A helical binder for the pilin PilA

A tyrosine stands midway along the helical stretch that forms most of this site, with largely hydrophobic residues before it and a mixture of greasy and charged ones after. The target is the type IV pilin PilA of Desulfocucumis palustris, and the binder is a 77-residue miniprotein. All structures and binding effects here are computed, not measured, and may be mistaken.

Target: MAILVIVLAVGYSFDYYVSKSYTVASSQTELQLKVRMATELIKDKAHFADYMKILEDDSNVIGQLDQNYDQAIYVEDGSLIYYKDGTATNFGNISDNVRLEIDFNELDEFFLSYNVRGHIDGEQTYEISSEIQKNIEDYGPIVKDFGDENSTGKAVIFGFDDAEP

Starting binder: SALTILVSWMLAKLEQYQTQFIKQLHRMLEQYKEFRDDDDDDDDDSYDELSELVEEYVEEYAEQAQQFLDQLVQLLS

Modelled complex:
């Protein structure tokens, strides 16, 4: 009788411990991969864009698009969003407690700097900063119409000219 | 014996969690792959780098899970 109770208690404790350990490990791994995916998405889609503009907030990103700025990268509800051709691709988080945050700035007019941060339960646990260059030939600098040089924005919109160089 | 059944059940639970973990990581890689342009031969360098990172995380997770199991088997023996 006492031995059976001990065996059941160990089994129950094991299930609880493994389940909790999996959740912690899964959330942290997901976060680091999502942060890395966001930096690679920005590089893959926006590098050498002909037109590039940083938006102060993410409340009306799609409404800011036009024929020159027809793509966007931003975060909505803690999840990475890529917009192109009328379609918003949401790279949603598997774990409810994982959230992303991205801040964009320009550096020397032609470099987009970005800082991607990951949060688990409201605590920042992973971060990558990087930069990419826009196309400088005859297309002008990165547009940032708010704040000062240290102010960051929550979205980037960009596009490529159909005309061949 | 009851101990043998408990150990077998614990091993099965561990394998279930490892399988779920690998599936979640694979889903994230597939999402990245689906939005990439099918440009000619950009060589998928970004995808390859992410794939290597996923493999490293899977290996690390499997090692941690195995260490936990080893500790439990030692405790129960």
């Amino acid at each position: 009788m006492a031995i059976l109770v001990i065996v059941l208690a160990v089994g129950y404790s094991f299930d609880y411990y493994v389940s909790k350990s999996y959740t912690v490990a899964s959330s942290q791994t997901e976060l680091q991969l999502k942060v890395r995916m966001a930096t690679e998405l920005i590089k893959d889609k926006a590098h050498f864009a002909d037109y590039m503009k940083i938006l102060e907030d993410d409340s009306n990103v799609i409404g800011q698009l036009d024929q020159n700025y027809d793509q966007a990268i931003y975060v909505e509800d803690g999840s990475l969003i890529y917009y192109k051709d009328g379609t918003a691709t949401n790279f949603g988080n598997i774990s409810d407690n994982v959230r992303l945050e991205i801040d964009f700035n320009e550096l020397d007019e032609f470099f987009l700097s970005y800082n991607v941060r990951g949060h688990i339960d409201g605590e920042q646990t992973y971060e990558i900063s990087s930069e990419i260059q826009k196309n400088i030939e005859d297309y002008g600098p990165i547009v940032k119409d708010f704040g000062d040089e240290n102010s960051t924005g929550k979205a980037v919109i960009f596009g490529f000219d159909d005309a061949e160089p | 014996s009851a101990l043998t059944i408990l150990v077998s059940w614990m091993l099965a639970k561990l394998e279930q969690y490892q399988t779920q973990f690998i599936k979640q990581l694979h889903r994230m890689l597939e999402q990245y792959k689906e939005f990439r342009d099918d440009d000619d031969d950009d060589d998928d360098d970004s995808y390859d780098e992410l794939s290597e990172l996923v493999e490293e995380y899977v290996e690390e997770y499997a090692e941690q899970a195995q260490q936990f199991l080893d500790q439990l088997v030692q405790l129960l023996s």

That tyrosine is the target's Tyr22. The starting binder, our first incumbent, has no reliably modelled position on the target.

Carrying arginine 36 to leucine and leucine 50 to tyrosine, the binder is predicted to attach about as firmly as before. Its loop residue Leu36 lies against target Asp44, and Tyr50, in its second helix, against target Arg36. With no starting pose to compare, the contacts explain little. Neither replacement is kept.

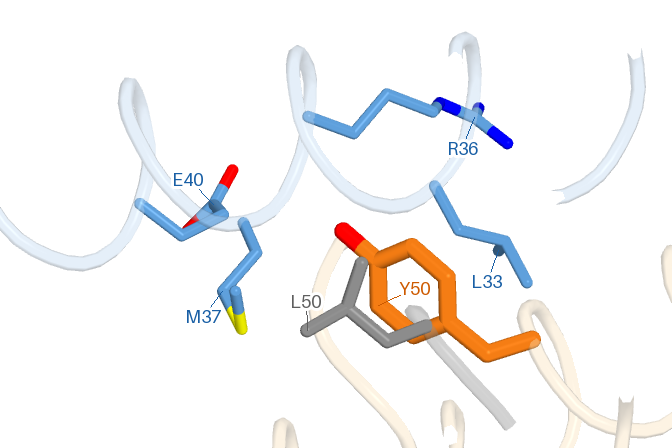
Leucine 50 to tyrosine near target Leu33, Arg36, Met37 and Glu40, with the old side chain gray, the new orange and the target blue. Throughout, dashed lines are the polar contacts of just the one model drawn; a bond that most other predictions lack is treated as absent in the text.

Phenylalanine 21 to glutamine with phenylalanine 35 to tryptophan, both in the first helix, seems to leave predicted affinity intact. Gln21 meets target Tyr22 and Ser26, while Trp35 covers target Leu41, Leu80, Thr89 and Phe91. That mostly hydrophobic patch accommodates a large ring, but the incumbent stays.

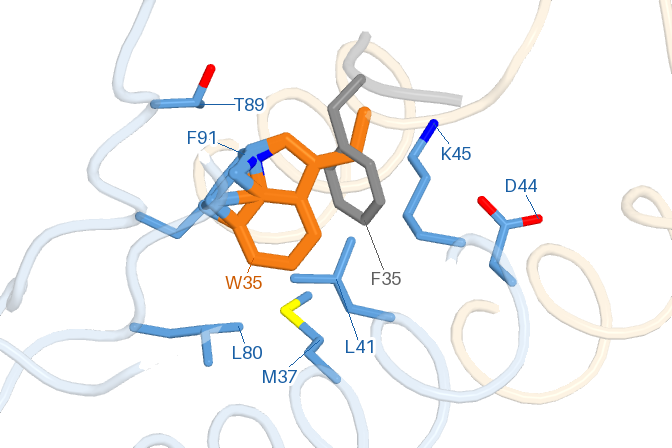
Phenylalanine 35 to tryptophan among target Leu41, Leu80, Thr89 and Phe91.

Phenylalanine 21 to tyrosine, glutamine 24 to glutamate and tyrosine 61 to phenylalanine leave the modelled hold about as it was. Tyr21 and Phe61 both lean on target Tyr22, Tyr21 also hydrogen-bonds to target Thr29, and Glu24 grazes target Ile94. None is carried forward.

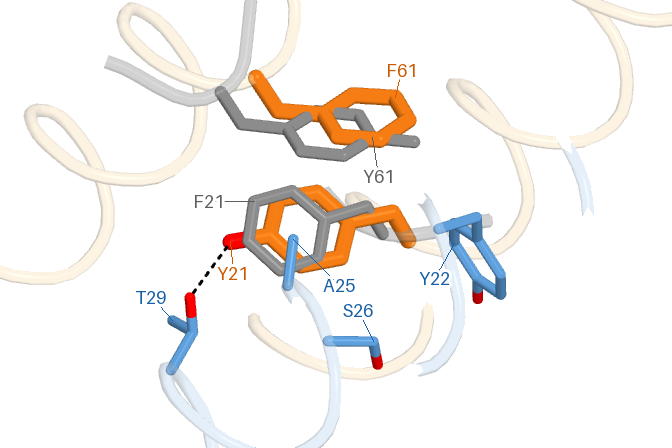
Phenylalanine 21 to tyrosine and tyrosine 61 to phenylalanine around target Tyr22, Ser26 and Thr29.

For phenylalanine 35 to methionine with phenylalanine 68 to glutamine, the computed verdict is an improved binder. Met35 settles against target Leu41, Thr89 and Phe91, with a backbone hydrogen bond to Lys45. In the second helix, Gln68 hydrogen-bonds to the target's Tyr17, which phenylalanine's side chain cannot do. Either could be responsible, and both enter the new incumbent.

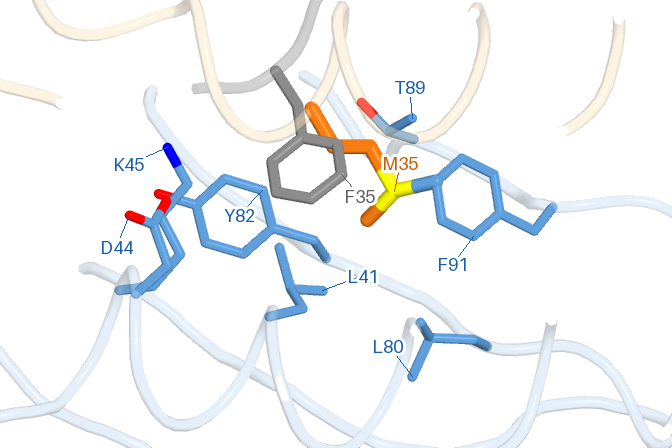
Phenylalanine 35 to methionine beside target Leu41, Lys45, Thr89 and Phe91.

One would expect the next variant, with tryptophan 9 to tyrosine, tyrosine 17 to asparagine and arginine 36 to methionine, to bind more weakly. In the incumbent, Trp9 lies over target Gly11 and Asp15, Tyr17 over Val18, Ser19 and Tyr22, and Arg36 against Asp44. The variant has no dependable pose, plausibly because it shrinks two aromatic contacts, and is dropped.

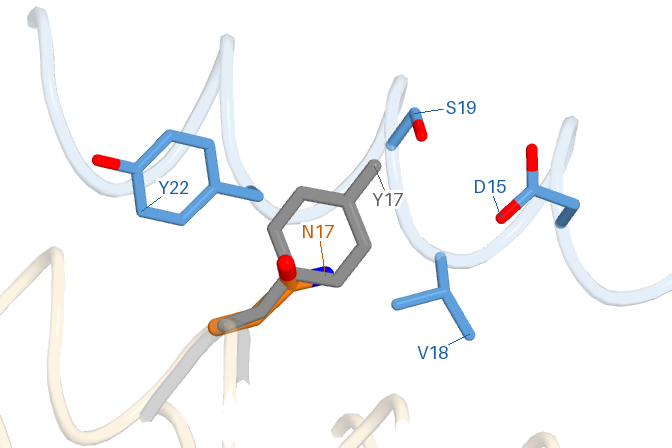
Tyrosine 17 to asparagine near target Val18, Ser19 and Tyr22.

With lysine 13 to arginine and tyrosine 17 to asparagine, the binder is predicted to attach less firmly. Its placement again becomes uncertain. Arginine could in principle preserve Lys13's salt bridge to target Asp15, so suspicion falls on the missing ring. The incumbent stands.

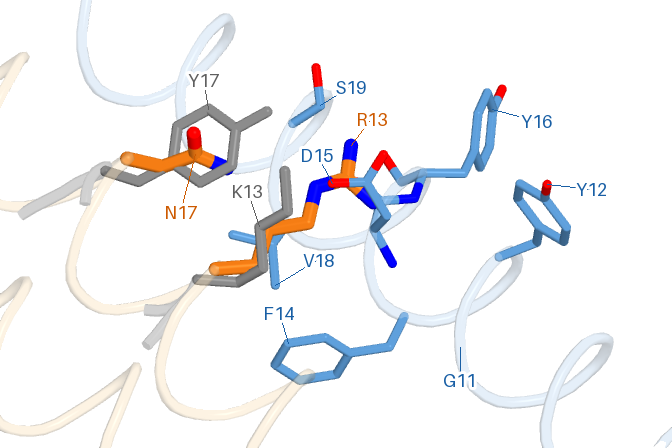
Tyrosine 17 to asparagine and lysine 13 to arginine, overlaid on the earlier pose near target Asp15, Val18 and Ser19.

Tyrosine 17 to asparagine with glutamate 55 to asparagine seems to diminish predicted affinity sharply. No reliable pose emerges, and the pair is discarded. Binder Glu55 has no persistent target contact, which again points to position 17, although asparagine, a poor helix former, could also unsettle the second helix.

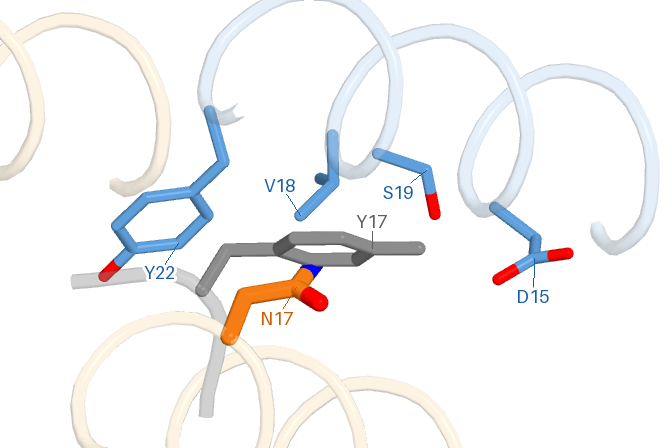
Tyrosine 17 to asparagine facing target Asp15, Val18, Ser19 and Tyr22.

Arginine 27 to tyrosine and leucine 53 to histidine leave the modelled hold looser. The incumbent's Arg27 only brushes target Ile94, whereas its Leu53 rests against target Arg36. A polar ring may suit that long side chain less well, but the variant cannot be placed with confidence and is set aside.

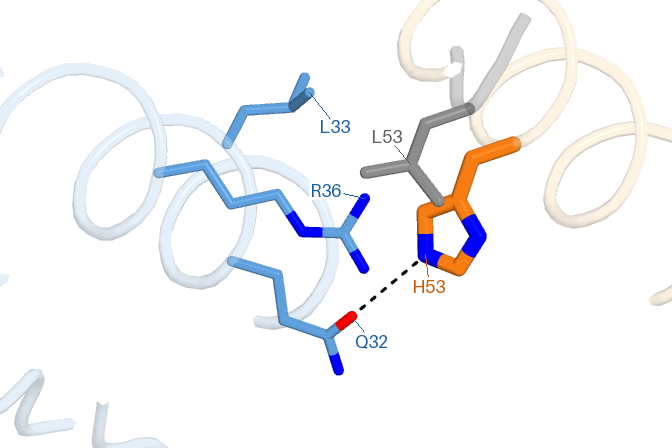
Leucine 53 to histidine beside target Gln32, Leu33 and Arg36.

For leucine 53 to proline with tyrosine 57 to asparagine, the prediction is a badly impaired binder. Proline probably disrupts the second helix where it meets target Arg36. Asparagine is too short to reproduce Tyr57's packing on target Thr29, Gln32 and Leu33, and may miss its hydrogen bond to Gln32. The pose becomes uncertain, and neither is kept.

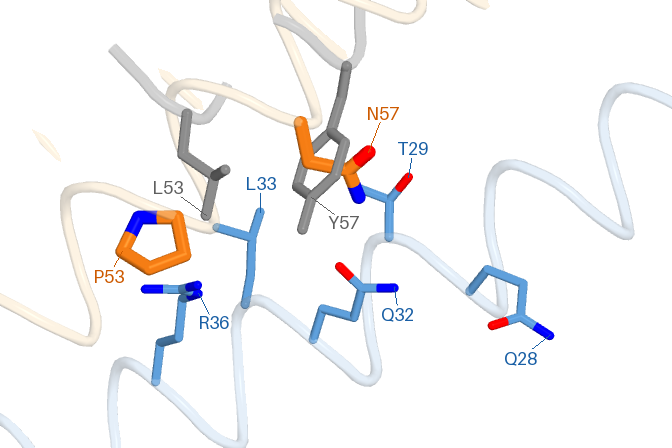
Tyrosine 57 to asparagine and leucine 53 to proline, overlaid on the earlier pose near target Thr29, Gln32, Leu33 and Arg36.

One would expect tyrosine 32 to asparagine with leucine 50 to lysine to make binding far weaker. The incumbent's Tyr32 covers target Met37 and Glu40, and its Leu50 touches target Arg36. Losing a ring while bringing a positive charge toward arginine could explain why no settled pose remains. The incumbent is unchanged.

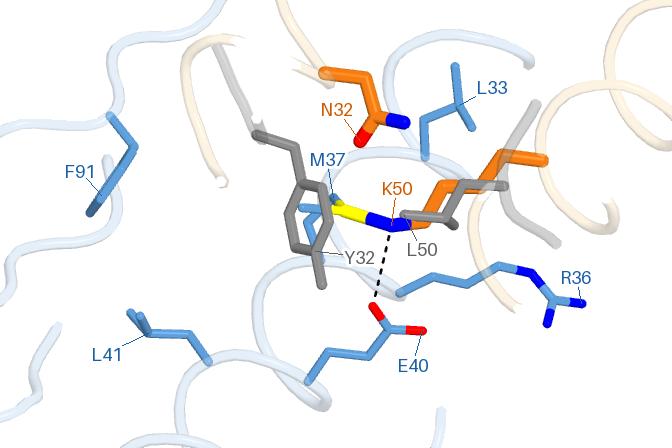
Leucine 50 to lysine and tyrosine 32 to asparagine near target Arg36, Met37 and Glu40.

Carrying glutamine 24 to serine, serine 46 to histidine and leucine 50 to tyrosine, the binder should attach less firmly, by prediction. Ser24 lacks the glutamine's hydrogen bond to target Ser26 and only skims Ile94, while His46 loses the serine's contact with target Glu40. Tyr50 adds target Leu33 to its Arg36 contact, but the losses apparently outweigh this, and all three are dropped.

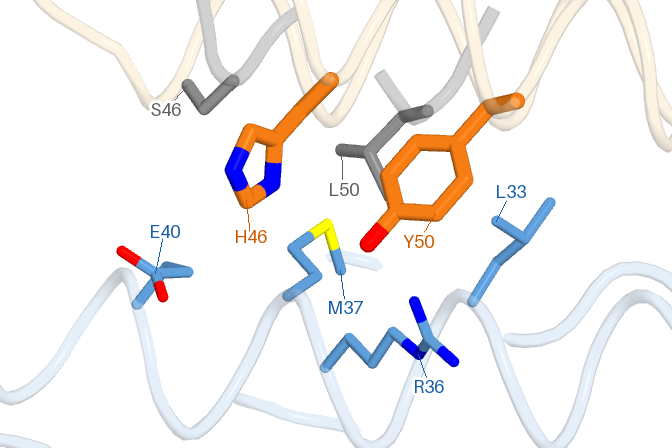
Leucine 50 to tyrosine and serine 46 to histidine near target Leu33, Arg36 and Glu40.

Methionine 28 to leucine with arginine 36 to methionine seems to enhance predicted affinity. Leu28 keeps target Glu30, Leu33 and Ile94 but leaves Lys34, and Met36 touches target Asp44 as the arginine did. Nearby, binder Arg27 settles onto target Ile94 and Gln31 hydrogen-bonds to the backbone of target Gly92, so the benefit may be indirect. This becomes the incumbent.

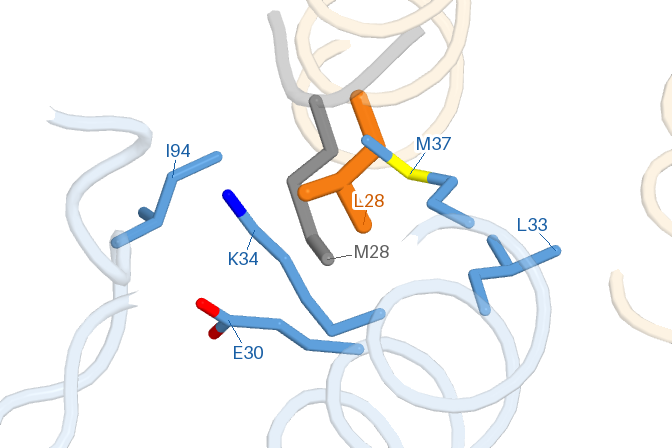
Methionine 28 to leucine among target Glu30, Leu33, Lys34 and Ile94.

Leucine 6 to valine and tyrosine 17 to asparagine leave the modelled hold much looser. The incumbent's Leu6 touches target Val10, and its Tyr17 now hydrogen-bonds to target Ser19 besides packing there. The variant has no trustworthy pose and is dropped. Asn17 is never tested alone, but every variant bearing it fares worse.

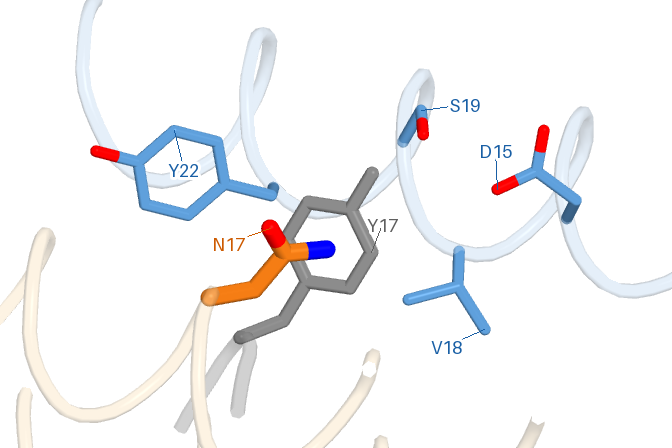
Tyrosine 17 to asparagine opposite target Val18, Ser19 and Tyr22.

For leucine 6 to methionine with phenylalanine 21 to valine, the computed verdict is a severely impaired binder. Met6 keeps target Val10 and adds Val7. Val21, however, reaches only target Tyr22, where phenylalanine also covers Ala25, Ser26 and Thr29, and neighboring hydrogen bonds to target Ser19 and Ser26 disappear. The smaller side chain is the likelier cause, and the incumbent remains.

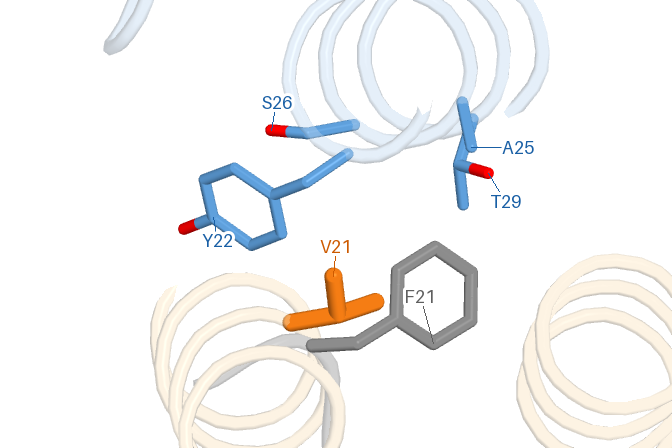
Phenylalanine 21 to valine beside target Tyr22, Ala25, Ser26 and Thr29.

One would expect a variant with phenylalanine 21 to glutamate and glutamine 24 to glutamate to bind far more weakly. It has no reliable pose and is not kept. Charge probably suits the uncharged surface beneath Phe21 poorly, and glutamate cannot donate Gln24's hydrogen bond to the backbone of target Ser26. The earlier ties with Gln21 and Glu24 came against a binder with no clear pose to lose.

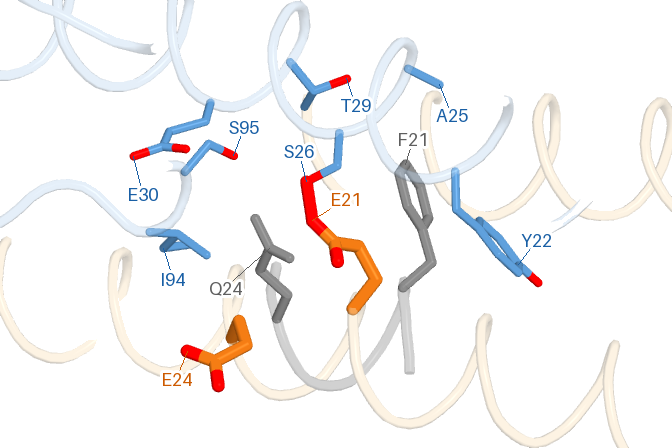
Phenylalanine 21 to glutamate and glutamine 24 to glutamate near target Tyr22, Ser26, Thr29 and Glu30.

With alanine 2 to leucine, lysine 13 to arginine and valine 54 to alanine, the binder is predicted to attach more firmly. Leu2 packs against target Val7, which alanine scarcely reaches, Arg13 retains the salt bridge to target Asp15, and Ala54 draws back from target Leu33. Binder Tyr61 gains a hydrogen bond to the backbone of target Val18, and Leu69 takes over from Leu14 on target Phe14. The credit cannot be divided, and all three join the incumbent.

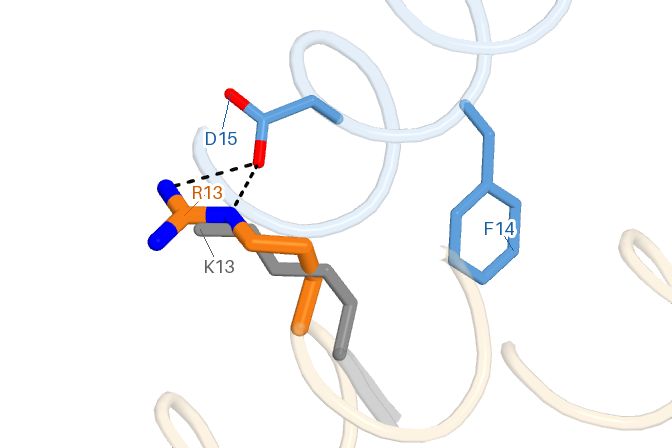
Lysine 13 to arginine beside target Phe14 and Asp15.

Leucine 3 to lysine with glutamine 31 to glutamate seems to raise predicted affinity. Position 3 has no lasting target contact either way. Glu31 stays against target Phe91 and adds a salt bridge to Lys34, the likelier source of the gain, while binder Asp37 replaces Asp39 as the partner of target Lys45. Both replacements are kept.

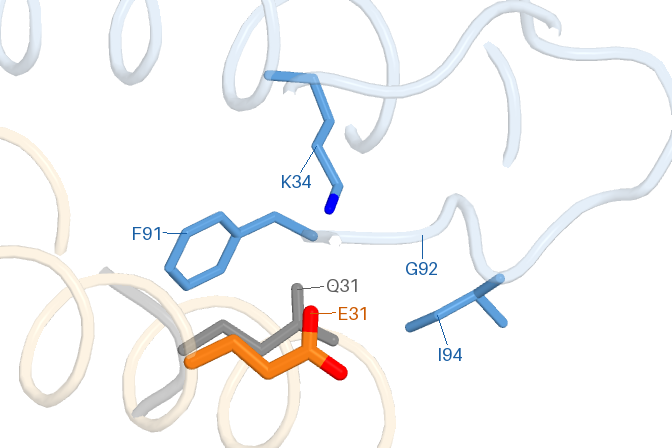
Glutamine 31 to glutamate near target Lys34 and Phe91.

This incumbent is the best of the run, predicted to bind far better than the start and with a confidently modelled interface.

Final binder: SLKTILVSWMLARLEQYQTQFIKQLHRLLEEYKEMMDDDDDDDDDSYDELSELAEEYVEEYAEQAQQQLDQLVQLLS

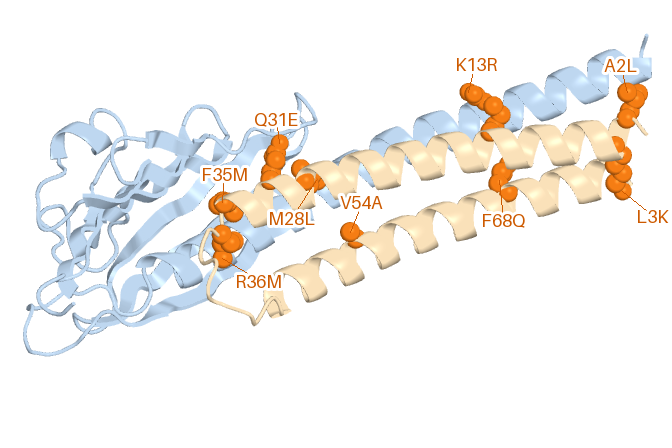
The final complex, with the target pale blue, the binder pale orange and side chains that differ from the start as orange spheres.

The predictions favor two binder helices laid along the target's helical face. Around target Tyr22 they favor aromatics, with binder Tyr17 and Phe21 providing broad packing and Gln24 hydrogen bonding. Further along, binder Tyr57 meets target Thr29 and Gln32, Tyr32 covers Met37, and Leu50 and Leu53 rest on Leu33 and Arg36. At one end, binder leucines cover target Val7, Val10 and Phe14, and Gln68 lies against the target's Tyr17. At the other, binder Met35 fits against target Leu41 and Phe91. Charges appear best placed in complementary pairs: binder Arg13 with target Asp15, Glu31 with Lys34, and Asp37 with Lys45.

Since the replacements all come in groups, individual roles remain inferences. The predictions argue against shrinking the binder's aromatics at 17, 21, 32 and 57, shortening Gln24, putting acids at 21 and 24, facing target Arg36 with lysine, or placing proline in the second helix.